The target is an SCP2 domain-containing protein from Bacillaceae.

Target sequence: MQQMFAQLVNNLNTNHVIKPLLRREAFILELDCEGKTFYLELKNGVFSVLTTTEDKNICLKGERCVLQDVLLGKVLLRHAKKKRTVEVHSSLRKLLLLESILHLVNVNEPAICKQCS

Starting nanobody, numbered sequentially along the chain: EVQLVESGGGLVQPGGSLRLSCAASGFTFSNYYMSWVRQAPGKGLEWIGRIDYYGDTNYNPSLKSLVTISRDNSKNTLYLQMNSLRAEDTATYYCARILGFIVYQGHETIAADYWGQGTTVTVSS

Co-folded model of the target and the binder:
């Protein structure tokens, strides 16, 4: 998980195509992977991993393989939500924003480690 | 009061191994990511690696084959195992409590709020 998060954060921060989407956005994403929590913050155009947080705007809960597929852009977040393979707690606007970011980054820079199964 | 106290440094011969410890107190150790950082004489800080709540690690690629970070949450202790030590590994080694990190262009930058005083490792014949 940590190598995947480091690589994902690197891809998100180095991708120039998504930067216009990020300039006025801020959110904290909580990932609950089989009871283990991880936090990703977007603030001031930069993605960072947080070790603690009091706030969160988007919560994704699911099994490792499914969450990894969503983060890698292999499965659209809305499709995973509809199929109930990922539990999602988010406003619709934030959900669509995250889905767009993940789709654009992974289409252009898909350098993510695959450690499912 | 948050305290981090490193130990286990000293003089070691080239090719040798050494295990450093960092005793943590004043906070809930198991709720924090932890890191090892070193500073060679006259040089800047060099990140070694980090470890999350669950024991998963990420290392500086240049040091990955030489080091292993571990933690024992029941003892509030962070460990750094170093093998095949060389003269260039001579440094003061610090443990740090991490608030977060950023990765950009393959470079990781950690944000740490507490540091230990360090333990010195000297690799010499």
């Amino acid at each position: 998980m940590q190598q995947m998060f480091a690589q994902l954060v690197n891809n998100l921060n180095t991708n120039h195509v998504i930067k216009p989407l990020l300039r006025r956005e801020a959110f904290i994403l909580e990932l609950d992977c089989e009871g283990k929590t991880f936090y990703l913050e977007l603030k001031n155009g930069v993605f960072s991993v947080l070790t603690t947080t009091e706030d969160k705007n988007i919560c994704l809960k699911g099994e490792r393989c499914v969450l990894q597929d969503v983060l890698l852009g292999k499965v659209l977040l809305r499709h995973a939500k509809k199929k109930r393979t990922v539990e999602v707690h988010s406003s619709l606007r934030k959900l669509l924003l995250l889905e767009s970011i993940l789709h654009l980054v992974n289409v252009n820079e898909p350098a993510i480690c695959k450690q499912c199964s | 009061e948050v305290q981090l106290v490193e130990s286990g440094g000293g003089l070691v011969q080239p090719g040798g191994s050494l295990r450093l410890s960092c005793a943590a107190s004043g906070f809930t150790f198991s709720n924090y990511y932890m890191s090892w950082v070193r500073q060679a004489p006259g040089k800047g800080l060099e990140w070694i690696g980090r470890i999350d709540y669950y024991g998963d690690t990420n290392y500086n690629p240049s040091l990955k084959s030489l080091v292993t970070i571990s933690r024992d949450n029941s003892k509030n202790t962070l460990y750094l195992q170093m093998n095949s030590l060389r003269a260039e590994d001579t440094a003061t080694y610090y443990c740090a409590r991490i608030l977060g990190f950023i990765v950009y262009q393959g470079h990781e930058t950690i944000a740490a709020d507490y540091w230990g005083q360090g333990t010195t490792v000297t690799v010499s014949s």

All structures and effects of sequence changes described here are computed predictions, not measurements.

The bottom line on V to D at position 103 is far poorer predicted binding. In the starting design, this CDR3 valine nestles against A6, V9 and N10 on a target helix, while its backbone hydrogen-bonds to N13. The variant has no reliable pose, plausibly because burying a charge there is costly. The starting design remains the running best.

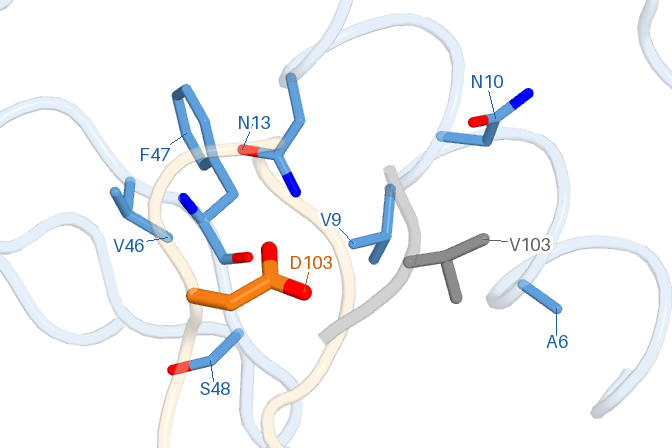
V to D at position 103, overlaid on the earlier pose, with the old side chain gray, the new one orange and target residues including A6, V9, N10 and N13 blue. In every panel, a dashed line is a polar contact in that particular model; the discussion ignores those that don't recur across predictions.

Three CDR3 substitutions, L to H at position 99, F to Y at position 101 and Y to R at position 104, produce weaker predicted binding. H99 keeps the backbone bonds to target T51, and Y101 adds a hydrogen bond to target Q2. However, R104 loses contact with target T14 and sits near the positive K19. Repulsion may contribute, though the three effects cannot be separated.

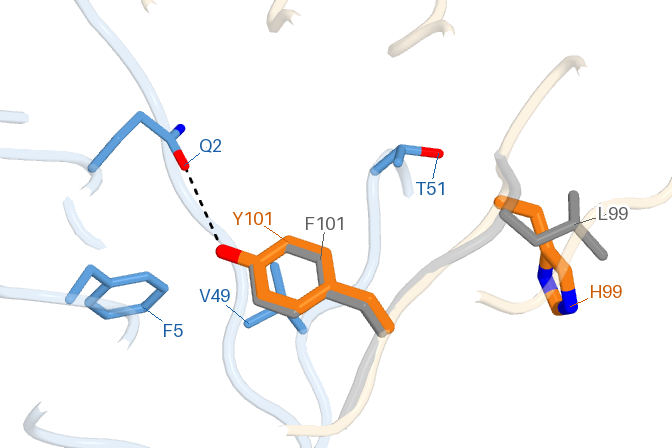
F to Y at position 101 and L to H at position 99, with target Q2, F5, V49 and T51.

Following Y to F at position 54, the target is expected to be bound less well than by the running best. The CDR2 ring still rests on target K36 and F38, but the hydrogen bond to T37's backbone goes with the hydroxyl. Binder Y33 and D52 also lose their bonds to target Q2, suggesting that the hydroxyl helps position nearby residues.

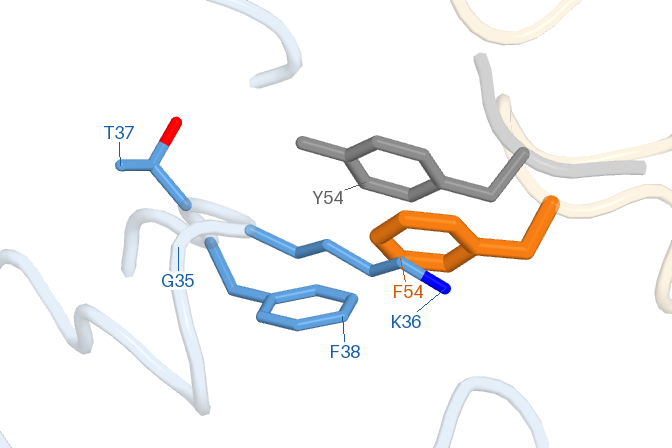
Y to F at position 54, beside target K36, T37 and F38.

Taken together, F to V at position 101, Y to H at position 104 and G to Q at position 106 seem to hurt predicted binding badly. The original CDR3 rings lie against target V49, N13 and T14, and the glycine backbone bonds to N10. Smaller side chains at 101 and 104 may sacrifice packing, but the variant cannot be placed confidently enough to tell.

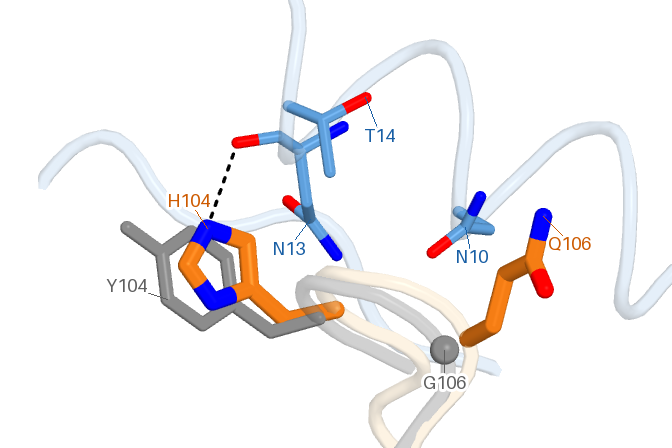
Y to H at position 104 and G to Q at position 106, near target N10, N13 and T14.

For this binder, F to I at position 101 alone greatly hinders predicted binding. The phenylalanine meets target V49 through both packing and a backbone hydrogen bond, whereas isoleucine yields no dependable pose. Both are hydrophobic, so the ring's flat shape and reach probably matter.

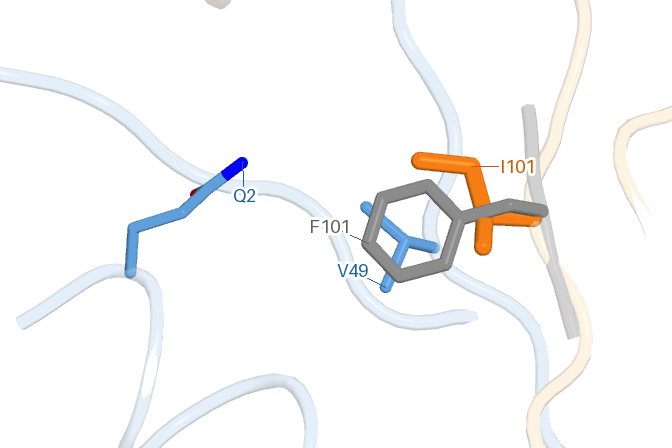
F to I at position 101, with target Q2 and V49.

The prediction says D to L at position 52 weakens the interface. This CDR2 aspartate touches target Q2 and hydrogen-bonds to it. Leucine is similar in size but its side chain cannot form that bond, which may explain why the pose becomes uncertain.

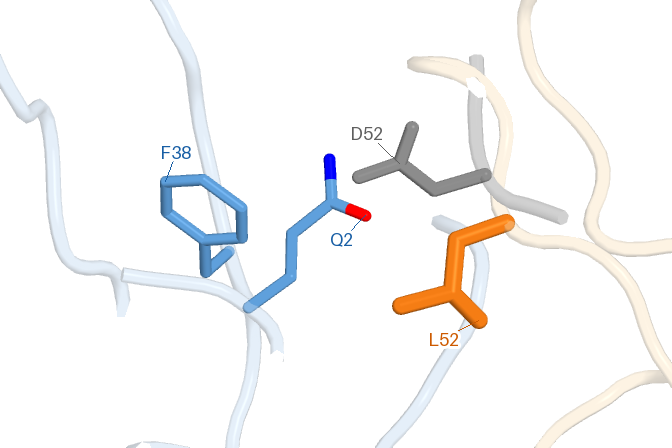
D to L at position 52, near target Q2 and F38.

The upshot of T to Q at position 57, L to I at position 99 and F to W at position 101 is poorer predicted binding. Originally, T57 in CDR2 only grazes target Q2, while L99 and F101 pair with the backbones of target T51 and V49. Extra branching or a bulkier ring could disturb that pairing, but there is no trustworthy pose to check.

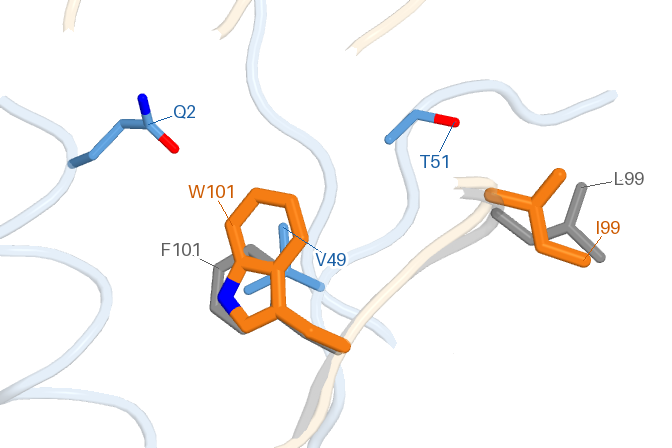
F to W at position 101 and L to I at position 99, with target Q2, V49 and T51.

Combining Y to F at position 32, F to M at position 101 and G to D at position 106 produces weaker modelled binding. Y32 in CDR1 has no consistent contact to lose, so suspicion falls on the ring against target V49 and the glycine bonded to target N10. The variant's placement is too uncertain to decide, and the starting design is still the running best.

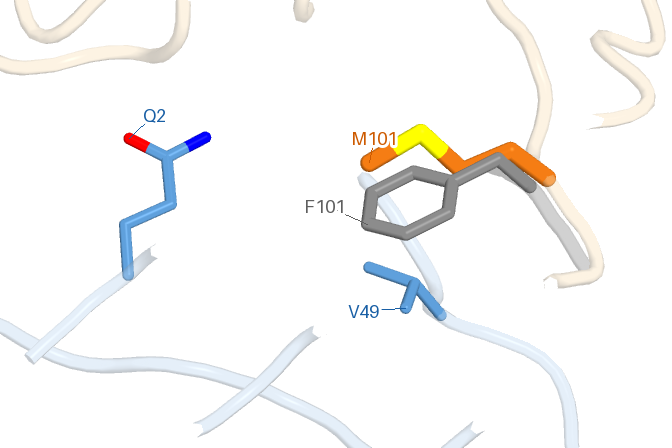
F to M at position 101, beside target Q2 and V49.

Following G to Y at position 100, the target is predicted to be bound better than by the running best. The CDR3 glycine only skims target V49, L50 and T51, while tyrosine lays a ring against S48 and L50, apparently covering unused strand surface. Binder Y32, Y33 and I98 also gain packing against target T52, V49 and T51, respectively. This variant becomes the running best.

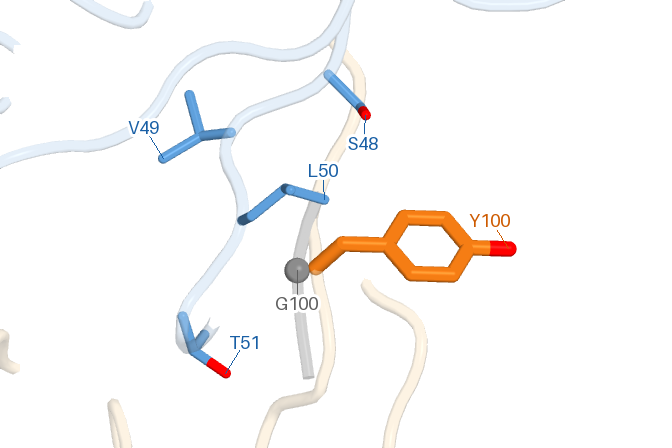
G to Y at position 100, along target S48, V49, L50 and T51.

As a group, Y to T at position 53, I to V at position 98 and F to Y at position 101 seem to help predicted binding. The smaller residues at 53 in CDR2 and 98 in CDR3 give up packing and hydrogen bonds with target T51, which gains contacts with binder Y32 and Y33 instead. Y101 keeps its hold on target V49, adds packing against A6 and hydrogen-bonds to Q2.

The new hydroxyl is a tempting explanation, but Y101 also appears in an earlier losing combination, so the credit belongs to the set. All three join Y100 in the running best.

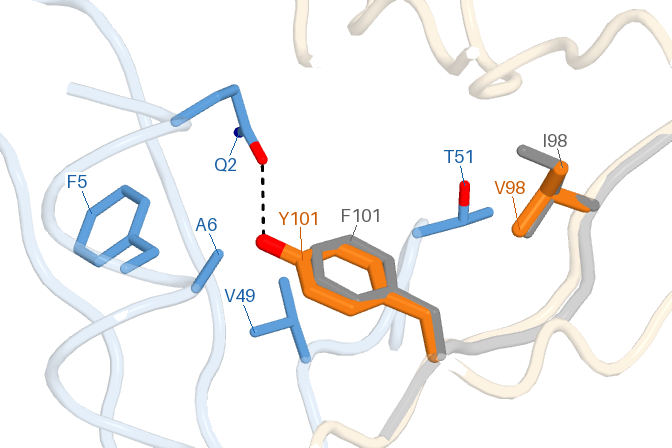
F to Y at position 101 and I to V at position 98, with target Q2, A6, V49 and T51.

The bottom line on Y to R at position 54, Y to D at position 101 and Y to F at position 104 is much poorer predicted binding. No convincing pose emerges. Judging by the old contacts, arginine would bring positive charge toward target K36, and aspartate would put a charge where a ring meets target A6 and V49. Either could be costly.

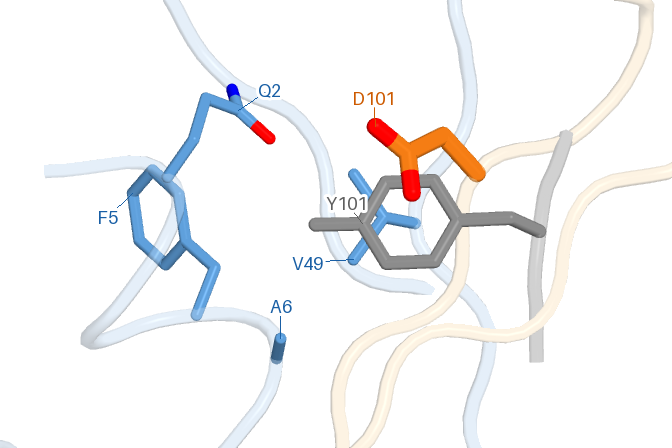
Y to D at position 101, overlaid on the earlier pose, with target Q2, F5, A6 and V49.

What Y to F at position 54, H to F at position 107 and T to H at position 109 produce is weaker computed binding. Neither CDR3 position steadily touches the target, before or after. F54 keeps target K36 but loses F38 and the T37 backbone bond, and a new salt bridge from binder D56 to K36 apparently does not compensate. This fits the earlier result for removing that hydroxyl alone.

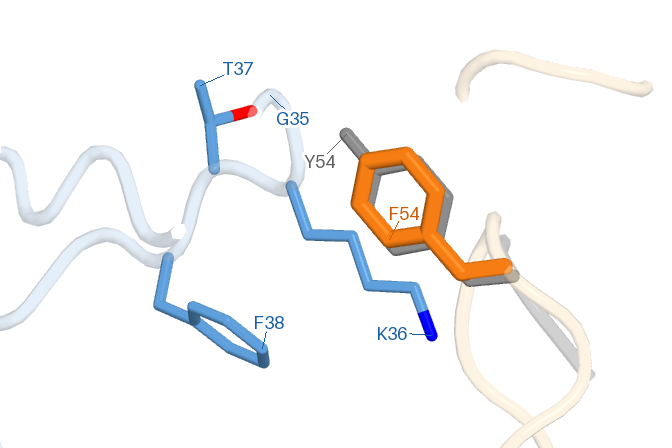
Y to F at position 54, next to target G35, K36, T37 and F38.

After L to N at position 99, Y to I at position 101 and G to H at position 106, the target is expected to be bound far less well than by the running best. Backbone bonds to target T51, V49 and N10 all survive. What disappears at 101 is the packing against target A6 and V49 and the bond to Q2, and binder Y33 lets go of Q2 too. Backbone pairing alone seems insufficient, consistent with the earlier isoleucine variant.

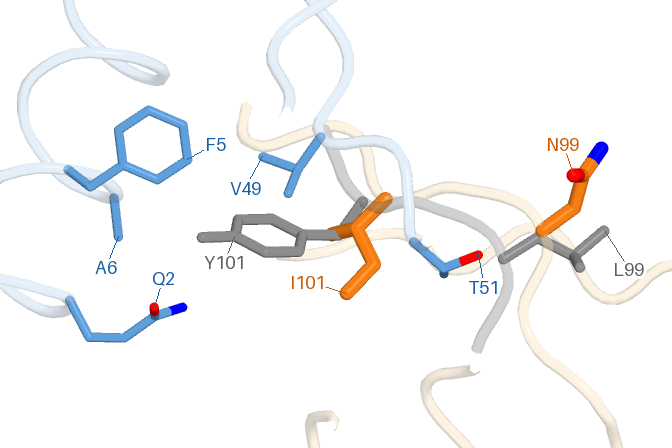
Y to I at position 101 and L to N at position 99, with target Q2, A6, V49 and T51.

Together, D to E at position 52, V to I at position 98 and Y to R at position 100 appear to hurt predicted binding. Locally, things look fine: E52 retains target Q2, I98 regains T51, and R100 stays against L50 while adding a hydrogen bond to S48 and a salt bridge to E41. But the ring's packing on S48 goes, and binder Y32 and Y33 lose some contacts with target T51 and Q2. These mixed changes do not clearly explain the result.

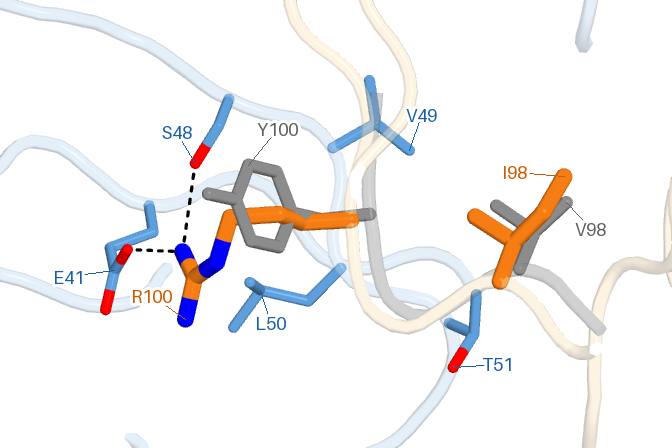
Y to R at position 100 and V to I at position 98, near target E41, S48, L50 and T51.

For this binder, D to E at position 52, Y to T at position 54 and G to M at position 106 severely hinder predicted binding. Here E52 leaves target Q2 for a salt bridge with K36, and binder Y33 and R50 lose their Q2 bonds as well. T54 hardly reaches the target strand that tyrosine covers. These losses seem to outweigh the packing M106 adds against target N10.

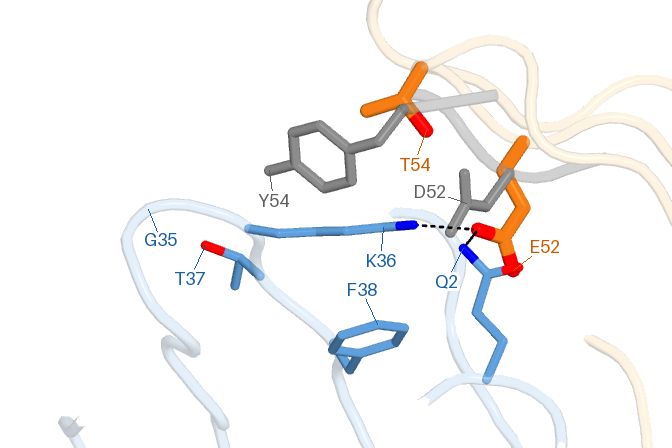
D to E at position 52 and Y to T at position 54, with target Q2, K36, T37 and F38.

The prediction says A to Q at position 111 leaves the interface about as strong as before. Neither side chain at this CDR3 position makes lasting contact with the target, which fits the result. The substitution is not carried forward.

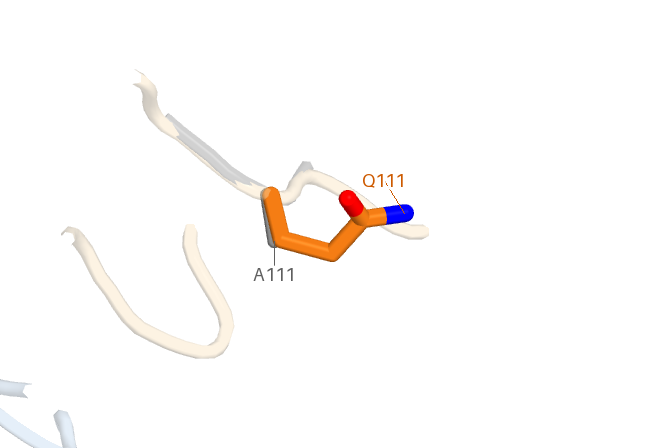
A to Q at position 111, with no target residue close enough to draw.

The net effect of Y to Q at position 54, N to I at position 58 and Y to F at position 104 is far poorer predicted binding. F104 preserves the packing against target N13 and T14, and position 58 in CDR2 goes from brushing target Q3 and A6 to resting on Q2. Q54, however, keeps only target K36, and binder Y33 loses Q2. Position 54 is a likely contributor, though it is not isolated here.

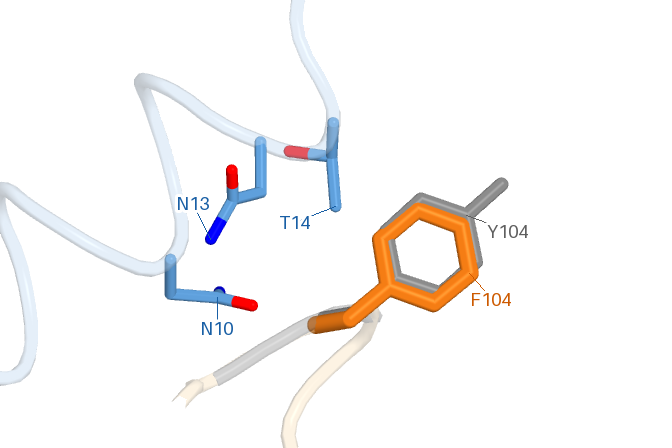
Y to F at position 104, beside target N10, N13 and T14.

The best design overall carries Y to T at position 53, I to V at position 98, G to Y at position 100 and F to Y at position 101. Its predicted binding is far better than the starting design's, with moderate confidence in the modelled interface.

Final sequence: EVQLVESGGGLVQPGGSLRLSCAASGFTFSNYYMSWVRQAPGKGLEWIGRIDTYGDTNYNPSLKSLVTISRDNSKNTLYLQMNSLRAEDTATYYCARVLYYIVYQGHETIAADYWGQGTTVTVSS

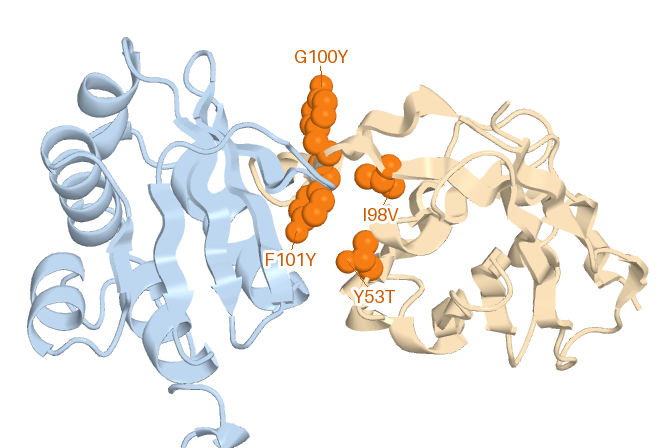
The final complex, with the target pale blue, the binder pale orange and side chains that differ from the start as orange spheres.

Against this target, the predictions favor a CDR3 that pairs its backbone with target V49 and T51 and covers the neighboring surface with rings. Tyrosine at binder position 100 is the only gain traced to a single substitution. Position 101 suits phenylalanine or tyrosine: isoleucine fares badly alone, and valine, methionine, tryptophan and aspartate appear only in losing combinations. Along the target helix, the favored design keeps a hydrophobic V103, an aromatic Y104 and G106, though the last two are never changed in isolation.

In CDR2, the predictions favor tyrosine at 54, with its ring against target K36 and F38 and its hydroxyl available to the T37 backbone. They also favor aspartate at 52, which joins binder Y33, R50, D56 and Y101 in a polar network around target Q2. They argue against a negative charge at 103, leucine at 52, and removing the hydroxyl at 54 or the ring at 101. New salt bridges to the target bring no predicted gain in variants that also give up existing packing and hydrogen bonds.